# An antibody against a Dabb family protein

The target is a Dabb family protein from Actinomycetes, possibly a single domain of a longer chain. The binding site lies mostly on helices, with a few loop residues, and mixes charged side chains with nonpolar ones.

Target sequence: MSIRHIVLFKFRSGVTWADPRVAEAARMSKSHGQHIDEIQEWWAGPDVYRRDNSYDFAVMGLFADHDALSRYQAHPHHQKGTVLWRELATWIVLDLDEERARQETS

Starting antibody Fv: VH: QVQLVQSGSELKKPGASVKVSCKASEYIFKDAIMNWVKQAPGQGFEWMGWILTFSGRPTYAQGFTGRFVFSLDTSVSTAYLQISSLKAEDTATYYCANFSTSKKTYWGQGTTVTVSS VL: DVVMTQTPPSLPVNPGEPASISCRSSQSFGNPYAQLYLHWYLQKPGQSPQLLIYKVSNRASGVPDRFSGSGSGTDFTLKISWVEAEDVGVYFCSQEHGVSTTFGGGTKLEIK

The predicted pose of the binder on its target:
């Protein structure tokens, strides 16, 4: 069962894209796709619509199975990214069954 | 072959400074985490910390937070280790290393710094 | 602080004999996947380290199949099923954990 991994980041009070630490953390997150073999597909970027309930930044990945996602979460490159974000943002996570989600919409 | 090329070995007196360079190809340097590692004569390795090549932000291991400074020149894909107020205990071979993926690592050839009166 | 205890510190071996090197981490990291980032290196005389085994048991490119790694939890082993003269050098483990890396003390393999 392939897993679509989605993470939404919300900046802490007073934190904005003007903070160079935010650009650093975002670039680290984007680079996971080049350094973590378990990642099959990878996207990262800021929210552009800016609704009242919008988050600020998101990553999305595709993983072959639960074990691959678990290896990704423990990967040292990901752990370093988490440390960079911890002071800047909180985040929420959603992990979908990629195949079942696709079948339901088509 | 060696894909991280370090500057030549150095002989220094106590109290002096040294700056070791580590040049990488552009593709190894891009979005990398560059580590520095110390190997004292006849000893094992001590991890000194790392620097992010895309921001220049260093992280130092405990014991390397004072006289040791990591820096970059991104225009020439080069990382630096500077050691100030050199002491005899700083006599070692220093390596730069890229551990960015688990299955492929790159190590420089090492730079021996000798500190003696 | 994580300490990697590596044994033995010296390993004299006759050519053709097996060899075994142990590495023990002072901490279990709680997440069983976090313990997987243990690697083995060989530093041949006068050379920089070269990767032998990554993530406990995976041979790096070009490494002969007489080298194997195993282990779980806090206890890890590198085995050489038969030693050749070219295997002389210092073997060491490393473990990446969080933002840090820790090295074992090394094992000097020598031909008797």
């Amino acid at each position: 069962m392939s897993i679509r991994h989605i993470v939404l980041f919300k900046f802490r009070s007073g934190v904005t894209w003007a903070d160079p630490r935010v650009a650093e953390a975002a670039r680290m997150s984007k680079s996971h796709g080049q350094h973590i073999d378990e990642i099959q597909e990878w996207w990262a970027g800021p929210d552009v619509y800016r609704r009242d309930n919008s988050y600020d930044f998101a990553v999305m990945g595709l993983f072959a199975d639960h074990d691959a996602l678990s290896r990704y979460q423990a990967h040292p490159h990901h752990q370093k990214g988490t440390v960079l974000w911890r002071e800047l943002a909180t985040w929420i996570v959603l992990d979908l069954d990629e195949e079942r989600a696709r079948q339901e919409t088509s | 072959q060696v894909q991280l090329v370090q500057s030549g070995s150095e002989l220094k007196k106590p109290g002096a400074s040294v700056k070791v360079s580590c040049k990488a190809s552009e593709y190894i340097f891009k979005d990398a985490i560059m580590n520095w590692v110390k190997q004292a004569p006849g000893q094992g390795f001590e991890w000194m910390g790392w620097i992010l090549t895309f921001s220049g932000r260093p992280t130092y291991a405990q014991g390397f937070t004072g006289r040791f400074v990591f820096s970059l020149d991104t225009s020439v894909s080069t990382a630096y280790l500077q050691i100030s107020s050199l002491k005899a205990e700083d006599t070692a071979t220093y390596y730069c290393a890229n551990f960015s993926t688990s299955k492929k690592t790159y190590w420089g050839q090492g730079t021996t710094v000798t500190v003696s009166s | 602080d994580v300490v990697m205890t590596q044994t033995p510190p010296s390993l004299p071996v006759n050519p053709g004999e097996p060899a075994s090197i142990s590495c023990r981490s002072s901490q279990s990291f709680g997440n069983p996947y976090a313990q997987l980032y243990l690697h083995w290196y060989l530093q041949k005389p006068g050379q920089s380290p070269q990767l032998l085994i990554y993530k406990v048991s995976n041979r790096a490119s070009g490494v002969p199949d007489r080298f194997s790694g195993s282990g779980s939890g806090t206890d890890f082993t590198l085995k050489i099923s038969w030693v050749e003269a070219e295997d002389v050098g210092v073997y060491f483990c490393s473990q990446e954990h969080g933002v840090s890396t820790t090295f074992g003390g090394g094992t000097k393999l020598e031909i008797k």

Every structure and outcome here is a computational prediction, with nothing measured. Residues are numbered sequentially along each chain. H: and L: mark the antibody's heavy and light chains, and residues without a prefix belong to the target. Each design is built on, and compared with, the baseline: the best design so far.

## Heavy- and light-chain loops at the site

Q: What does H:P58T + H:S102D do to the starting antibody?

A: It gives a far better predicted binder and becomes the baseline. In CDR-H3, H:Ser102 only grazes His75, whereas aspartate hydrogen-bonds to it and to the backbone of Asp37, despite the like charges of Asp37 and Glu38. Position H:58 makes no lasting contact either way. The aspartate is the likelier cause, though the substitutions are not separated.

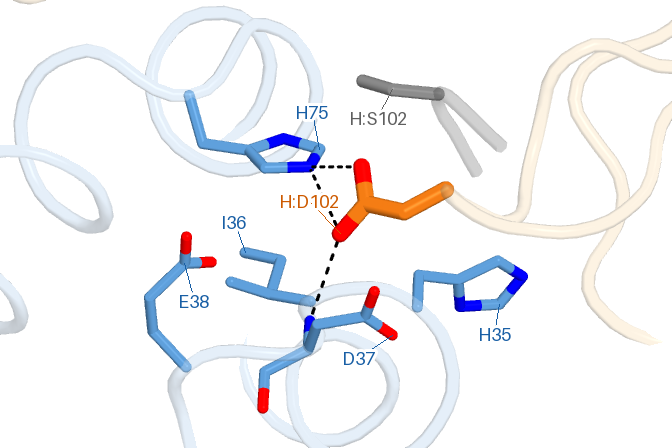
H:S102D near the target's Asp37, Glu38 and His75, with the old side chain gray, the new one orange and target residues blue. Only one of the repeated predictions is pictured each time, with dashes for its possible hydrogen bonds; the discussion ignores those that don't recur across predictions.

Q: How does H:K30Q + H:R57F fare?

A: It ranks worse. Position H:30 keeps its backbone hydrogen bond to Arg27. In CDR-H2, H:Arg57 lies against Glu24 and Leu84 and forms a salt bridge with Glu24; phenylalanine retains only Leu84. The salt bridge from H:Asp31 to Arg27 also goes, so lost charge pairing is a plausible cause.

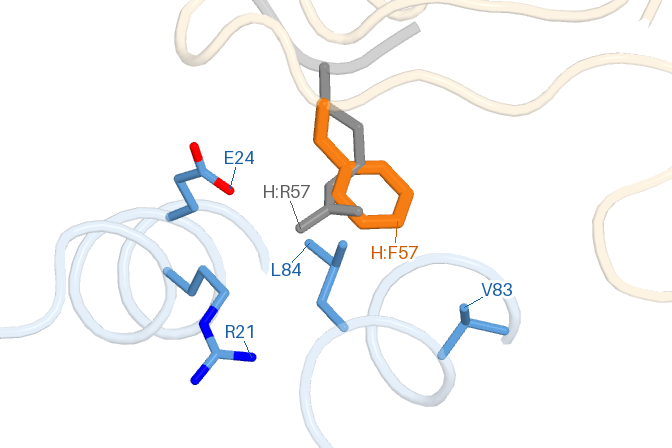
H:R57F with the target's Glu24 and Leu84.

Q: What follows from H:D102V + L:Y37M?

A: A weaker binder is expected. Valine loses the aspartate's hydrogen bonds and makes no stable contact. In CDR-L1, L:Tyr37 hydrogen-bonds to the Arg71 backbone and covers Ala74, His75 and Pro76, while methionine reaches only the latter two. Both substitutions remove polar anchors.

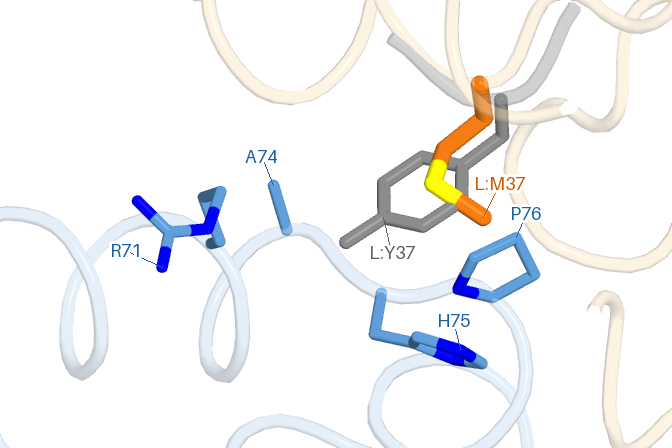
L:Y37M beside target residues Arg71, Ala74, His75 and Pro76.

Q: Where does L:Y37I + L:V99Q rank?

A: Far worse than the baseline. Isoleucine, like methionine, gives up the Arg71 bond and Ala74. In CDR-L3, L:Val99 touches Lys80 and Val83, but the more polar glutamine keeps only Lys80. A new salt bridge from L:Glu96 to Lys80 evidently does not compensate.

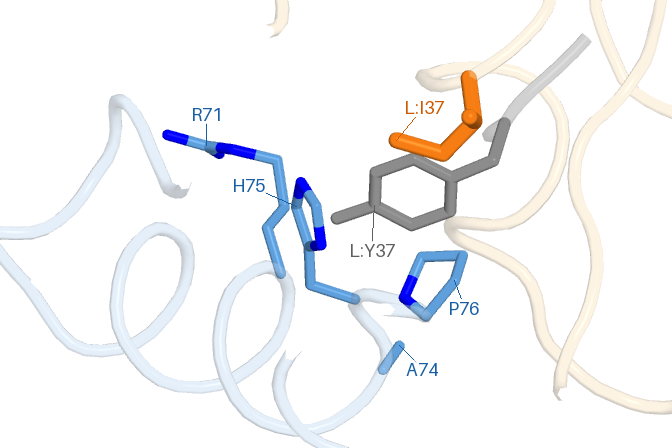
L:Y37I beside target residues Arg71, Ala74, His75 and Pro76.

## The heavy-chain side of the interface

Q: What is the effect of H:I33M + H:R57S?

A: The design is a much poorer predicted binder. In CDR-H1, methionine adds Met28 to the Lys80 contact that H:Ile33 makes. Serine hydrogen-bonds to Glu24 but lacks arginine's charge and its reach to Leu84, which may outweigh the added packing.

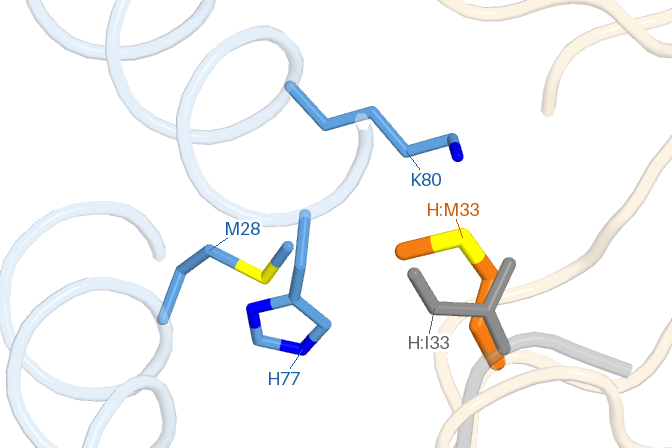
H:I33M among the target's Met28, His77 and Lys80.

Q: How does H:R57L + H:D102S compare?

A: It ranks far worse, and no reliable binding pose emerges, so its contacts cannot be read. Leucine cannot pair with Glu24, and serine restores the starting residue, which only grazed His75. Either change could contribute.

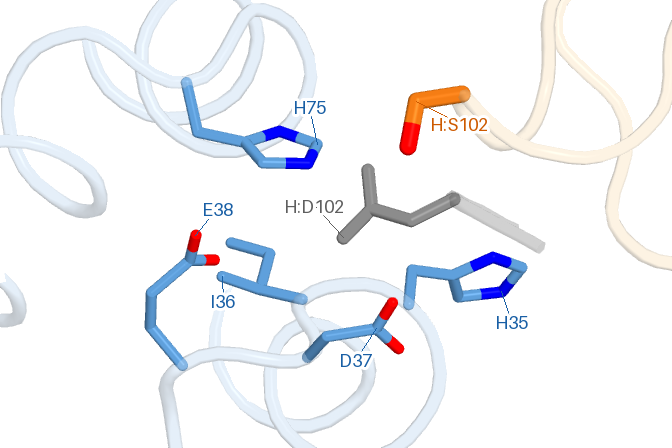
H:D102S near the target's Asp37, Glu38 and His75.

Q: And H:R57L + H:T101Q?

A: This is expected to be a much weaker binder. In CDR-H3, glutamine keeps threonine's contact with His35 and adds a hydrogen bond to it. Leucine, however, touches only Leu84, and neighbouring H:Leu52 and H:Ser55 lose interactions with Glu24. This suggests that the arginine helps seat the whole loop.

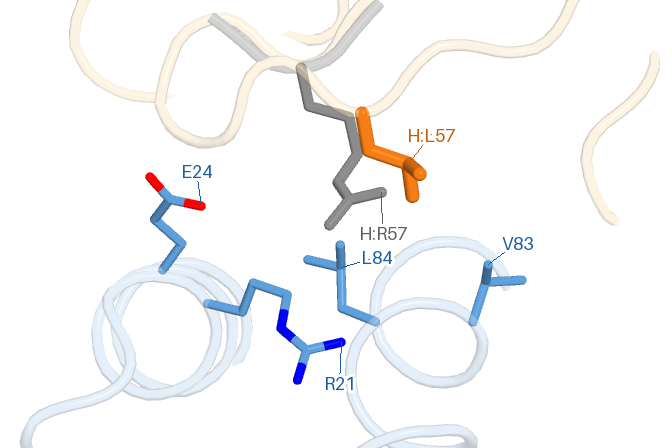
H:R57L with the target's Glu24 and Leu84.

Q: What happens with H:I33K + H:S100D?

A: Predicted binding is far poorer, with no dependable pose. In the baseline, H:Ile33 rests against Lys80, and H:Ser100 brushes His35 and His77. Lysine would bring a positive charge beside Lys80, and aspartate might be costly to bury, but both explanations are conjecture.

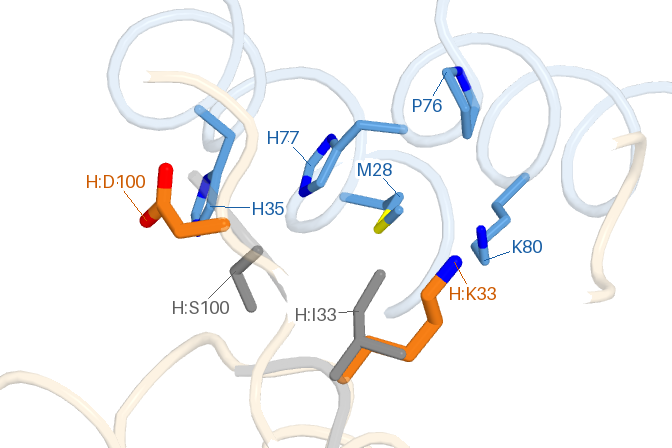
H:I33K + H:S100D laid onto the baseline's pose, near the target's Met28, His35, His77 and Lys80.

Q: How does H:F54M + H:R57P turn out?

A: It ranks far worse. The ring of H:Phe54 spans Glu24, Arg27 and Met28, while the narrower methionine meets only Arg27. Proline still touches Glu24 and Leu84 but cannot form the salt bridge. CDR-H2 thus loses both packing and charge pairing.

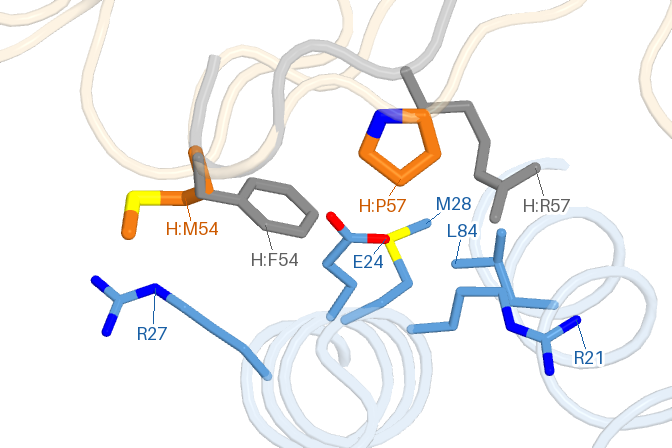
H:F54M + H:R57P facing the target's Glu24, Arg27, Met28 and Leu84.

## CDR-L1, CDR-L3 and their heavy-chain partners

Q: What comes of H:S100H + L:Y33H?

A: A much poorer predicted binder results. Histidine at H:100 presses against His35, which serine only brushes. L:Tyr33 hydrogen-bonds to Asp67 and lies along Asp67, Ser70 and Arg71. Histidine keeps that bond and adds another to Ser70, but loses packing against Asp67, while L:Leu36 leaves Arg71. The smaller ring may fill this surface less well.

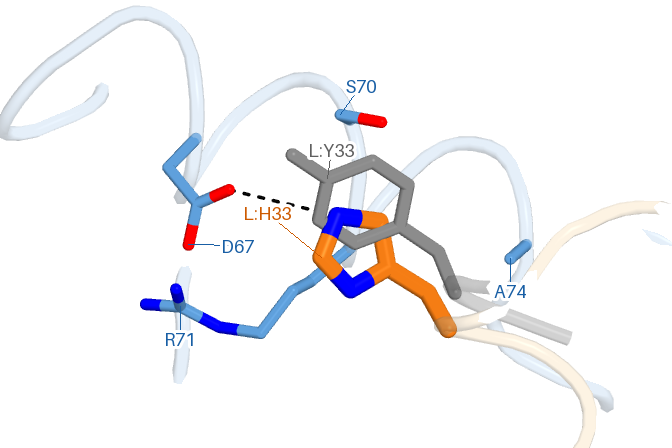
L:Y33H alongside target residues Asp67, Ser70 and Arg71.

Q: How does L:E96F + L:V99Q perform?

A: It ranks far worse. Phenylalanine touches Pro76 as glutamate does, but removes a negative charge from the vicinity of Lys80. Glutamine again loses Val83, and across the interface H:Asp102 separates from Asp37. The share of each substitution is unknown.

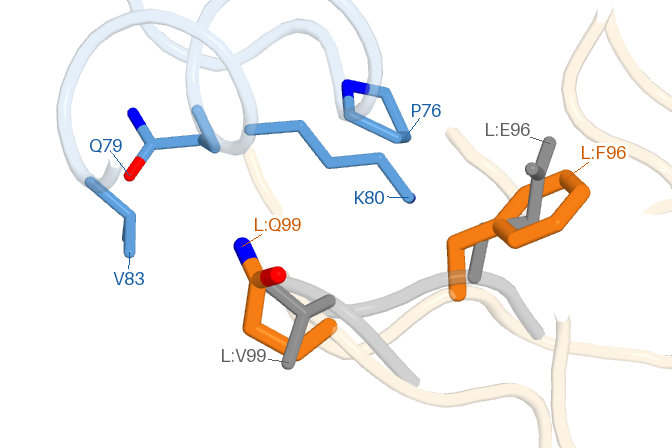
L:E96F + L:V99Q near the target's Pro76, Lys80 and Val83.

Q: What about H:R57K + L:Y33H?

A: It is expected to be a far weaker binder. Lysine preserves the positive charge and touches Glu24 and Leu84, yet forms no salt bridge, so arginine's reach and forked tip may matter. Histidine again trades packing on Asp67 for a bond to Ser70, and could share the responsibility.

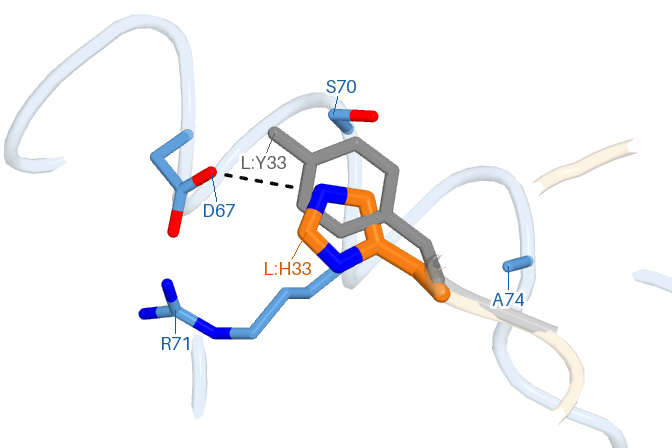
L:Y33H alongside target residues Asp67, Ser70 and Arg71.

## CDR-H1 and the other binding loops

Q: Where does H:I33H + H:F54Y stand?

A: It ranks far worse. Histidine keeps Lys80 and adds Met28. Tyrosine retains phenylalanine's contacts and hydrogen-bonds to the backbones of Glu24 and Met28, although H:Lys30 loses its backbone bond to Arg27. These contacts do not explain the drop; burying polar groups may carry a cost.

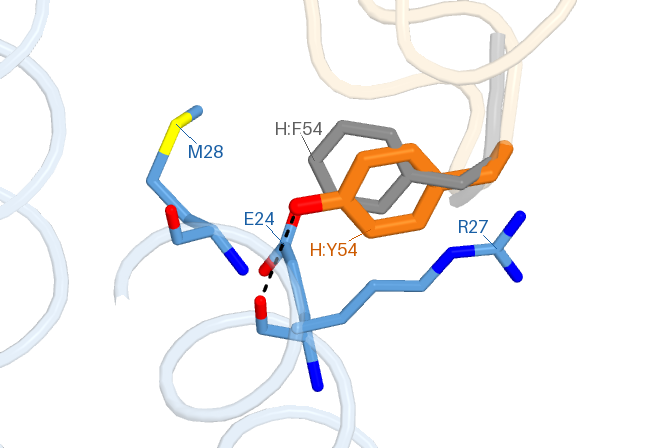
H:F54Y against the target's Glu24, Arg27 and Met28.

Q: What does H:D31E + H:S55N do?

A: It yields a much poorer predicted binder, whose placement on the target is uncertain. H:Asp31 pairs with Arg27, touches Ser31 and bonds through its backbone to His35, while H:Ser55 hydrogen-bonds to Glu24. Both replacements are chemically similar but longer, hinting that at least one position needs a short side chain.

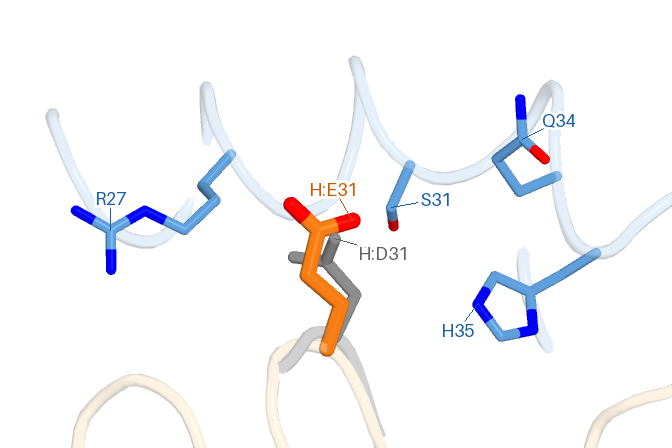
H:D31E near the target's Arg27, Ser31 and His35.

Q: How does H:A32S + H:T105R fare?

A: It ranks better and becomes the baseline. Neither original residue contacts the target consistently; serine now grazes His35, and arginine stays clear. The H:Ser100 backbone gains a hydrogen bond to His35, while H:Lys30 loses its bond to Arg27, H:Asp102 leaves Asp37, and L:Lys55 nears the like-charged Arg71. The benefit may be indirect, through loop shape, but the contacts leave it unexplained.

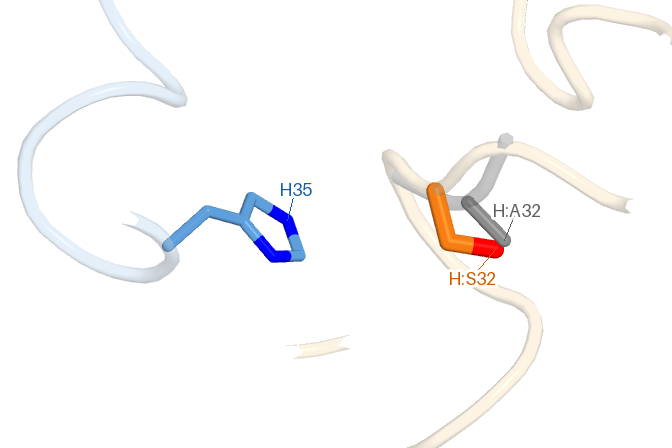
H:A32S next to the target's His35.

Q: What is the result of H:R57N + L:Y37R?

A: A far weaker binder is expected, and no pose can be trusted. Asparagine is short and neutral, so it cannot supply the Glu24 salt bridge. Arginine replaces the tyrosine ring over Ala74, His75 and Pro76 and could put a positive charge near Arg71.

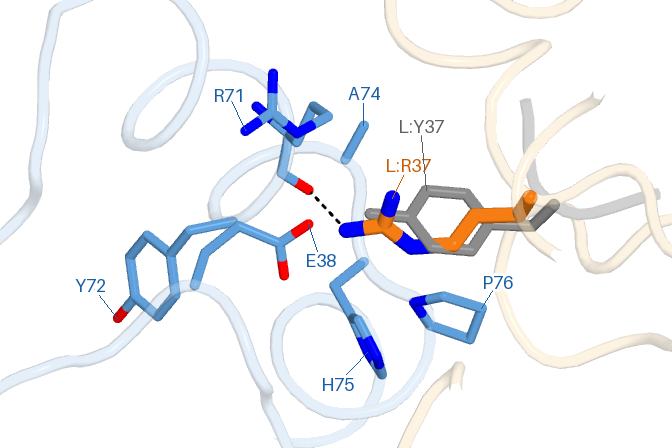
L:Y37R near target residues Arg71, Ala74, His75 and Pro76.

Q: How does H:I33L + H:R57F compare?

A: It ranks far worse. Leucine touches Lys80 just as isoleucine does. Phenylalanine now reaches both Glu24 and Leu84, leaving the salt bridge as the only evident loss. That points to the charge pair, although leucine's different shape could also matter.

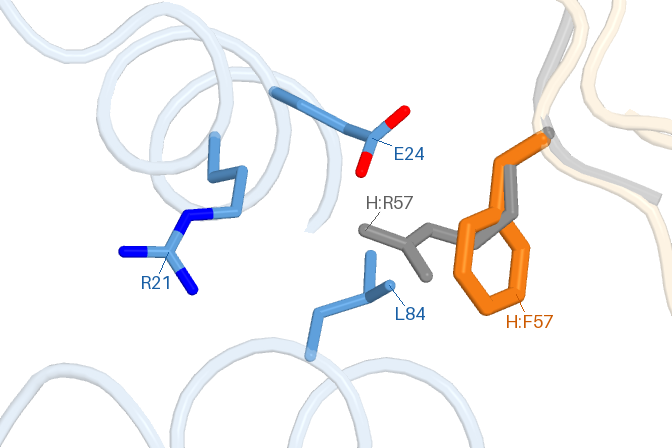
H:R57F with the target's Glu24 and Leu84.

Q: What happens with H:L52W + L:G98P?

A: The design is a much poorer predicted binder. Tryptophan extends leucine's Glu24 contact to Arg27 and Met28, but H:Phe54 loses Glu24 and Met28. Where glycine only skims the target, proline touches Gln79 and bonds through its backbone to Lys80, while L:Val99 loses Lys80. Both seem to gain contacts by displacing neighbours.

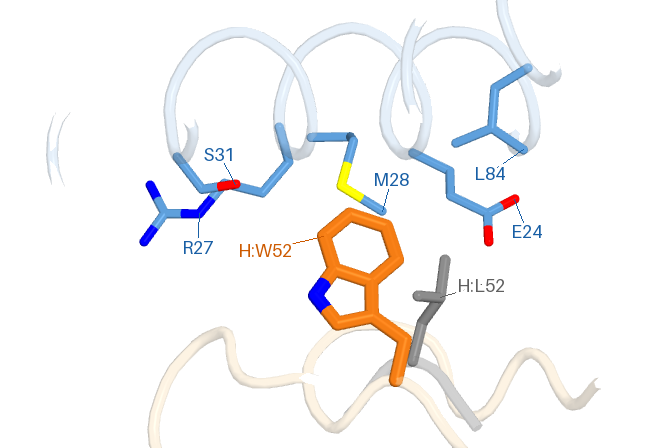
H:L52W facing the target's Glu24, Arg27 and Met28.

## The whole interface

The best design carries H:A32S + H:P58T + H:S102D + H:T105R. It ranks far better than the starting antibody, and its interface is modelled with confidence.

Final sequence: VH: QVQLVQSGSELKKPGASVKVSCKASEYIFKDSIMNWVKQAPGQGFEWMGWILTFSGRTTYAQGFTGRFVFSLDTSVSTAYLQISSLKAEDTATYYCANFSTDKKRYWGQGTTVTVSS VL: DVVMTQTPPSLPVNPGEPASISCRSSQSFGNPYAQLYLHWYLQKPGQSPQLLIYKVSNRASGVPDRFSGSGSGTDFTLKISWVEAEDVGVYFCSQEHGVSTTFGGGTKLEIK

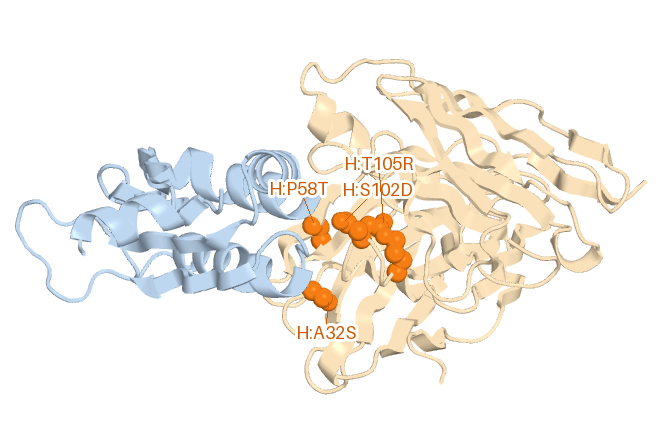
The final complex, with the target pale blue, the antibody pale orange and side chains that differ from the start as orange spheres.

Because substitutions come in pairs, preferences at single positions remain inferences. Around Glu24, the predictions favor arginine at H:57 for a salt bridge, a small hydrogen-bonding serine at H:55, and nonpolar packing from H:Leu52 and H:Phe54. Every design that replaces this arginine ranks worse, even with lysine. Short, acidic H:Asp31 suits Arg27, and aspartate at H:102 supplies a hydrogen bond to His75.

On the light chain, the predictions favor tyrosines at L:33 and L:37, which combine broad rings with hydrogen bonds to Asp67 and the Arg71 backbone. L:Lys55 pairs with Glu38, and L:Glu96 rests on Pro76. Lys80 is flanked by nonpolar H:Ile33, H:Trp50 and L:Val99.

The changes to avoid, on these predictions, are removing the charge pairs, replacing the tyrosines, putting polar side chains in those nonpolar positions, and adding bulk that crowds a neighbour. Extra contacts alone do not make a better predicted binder.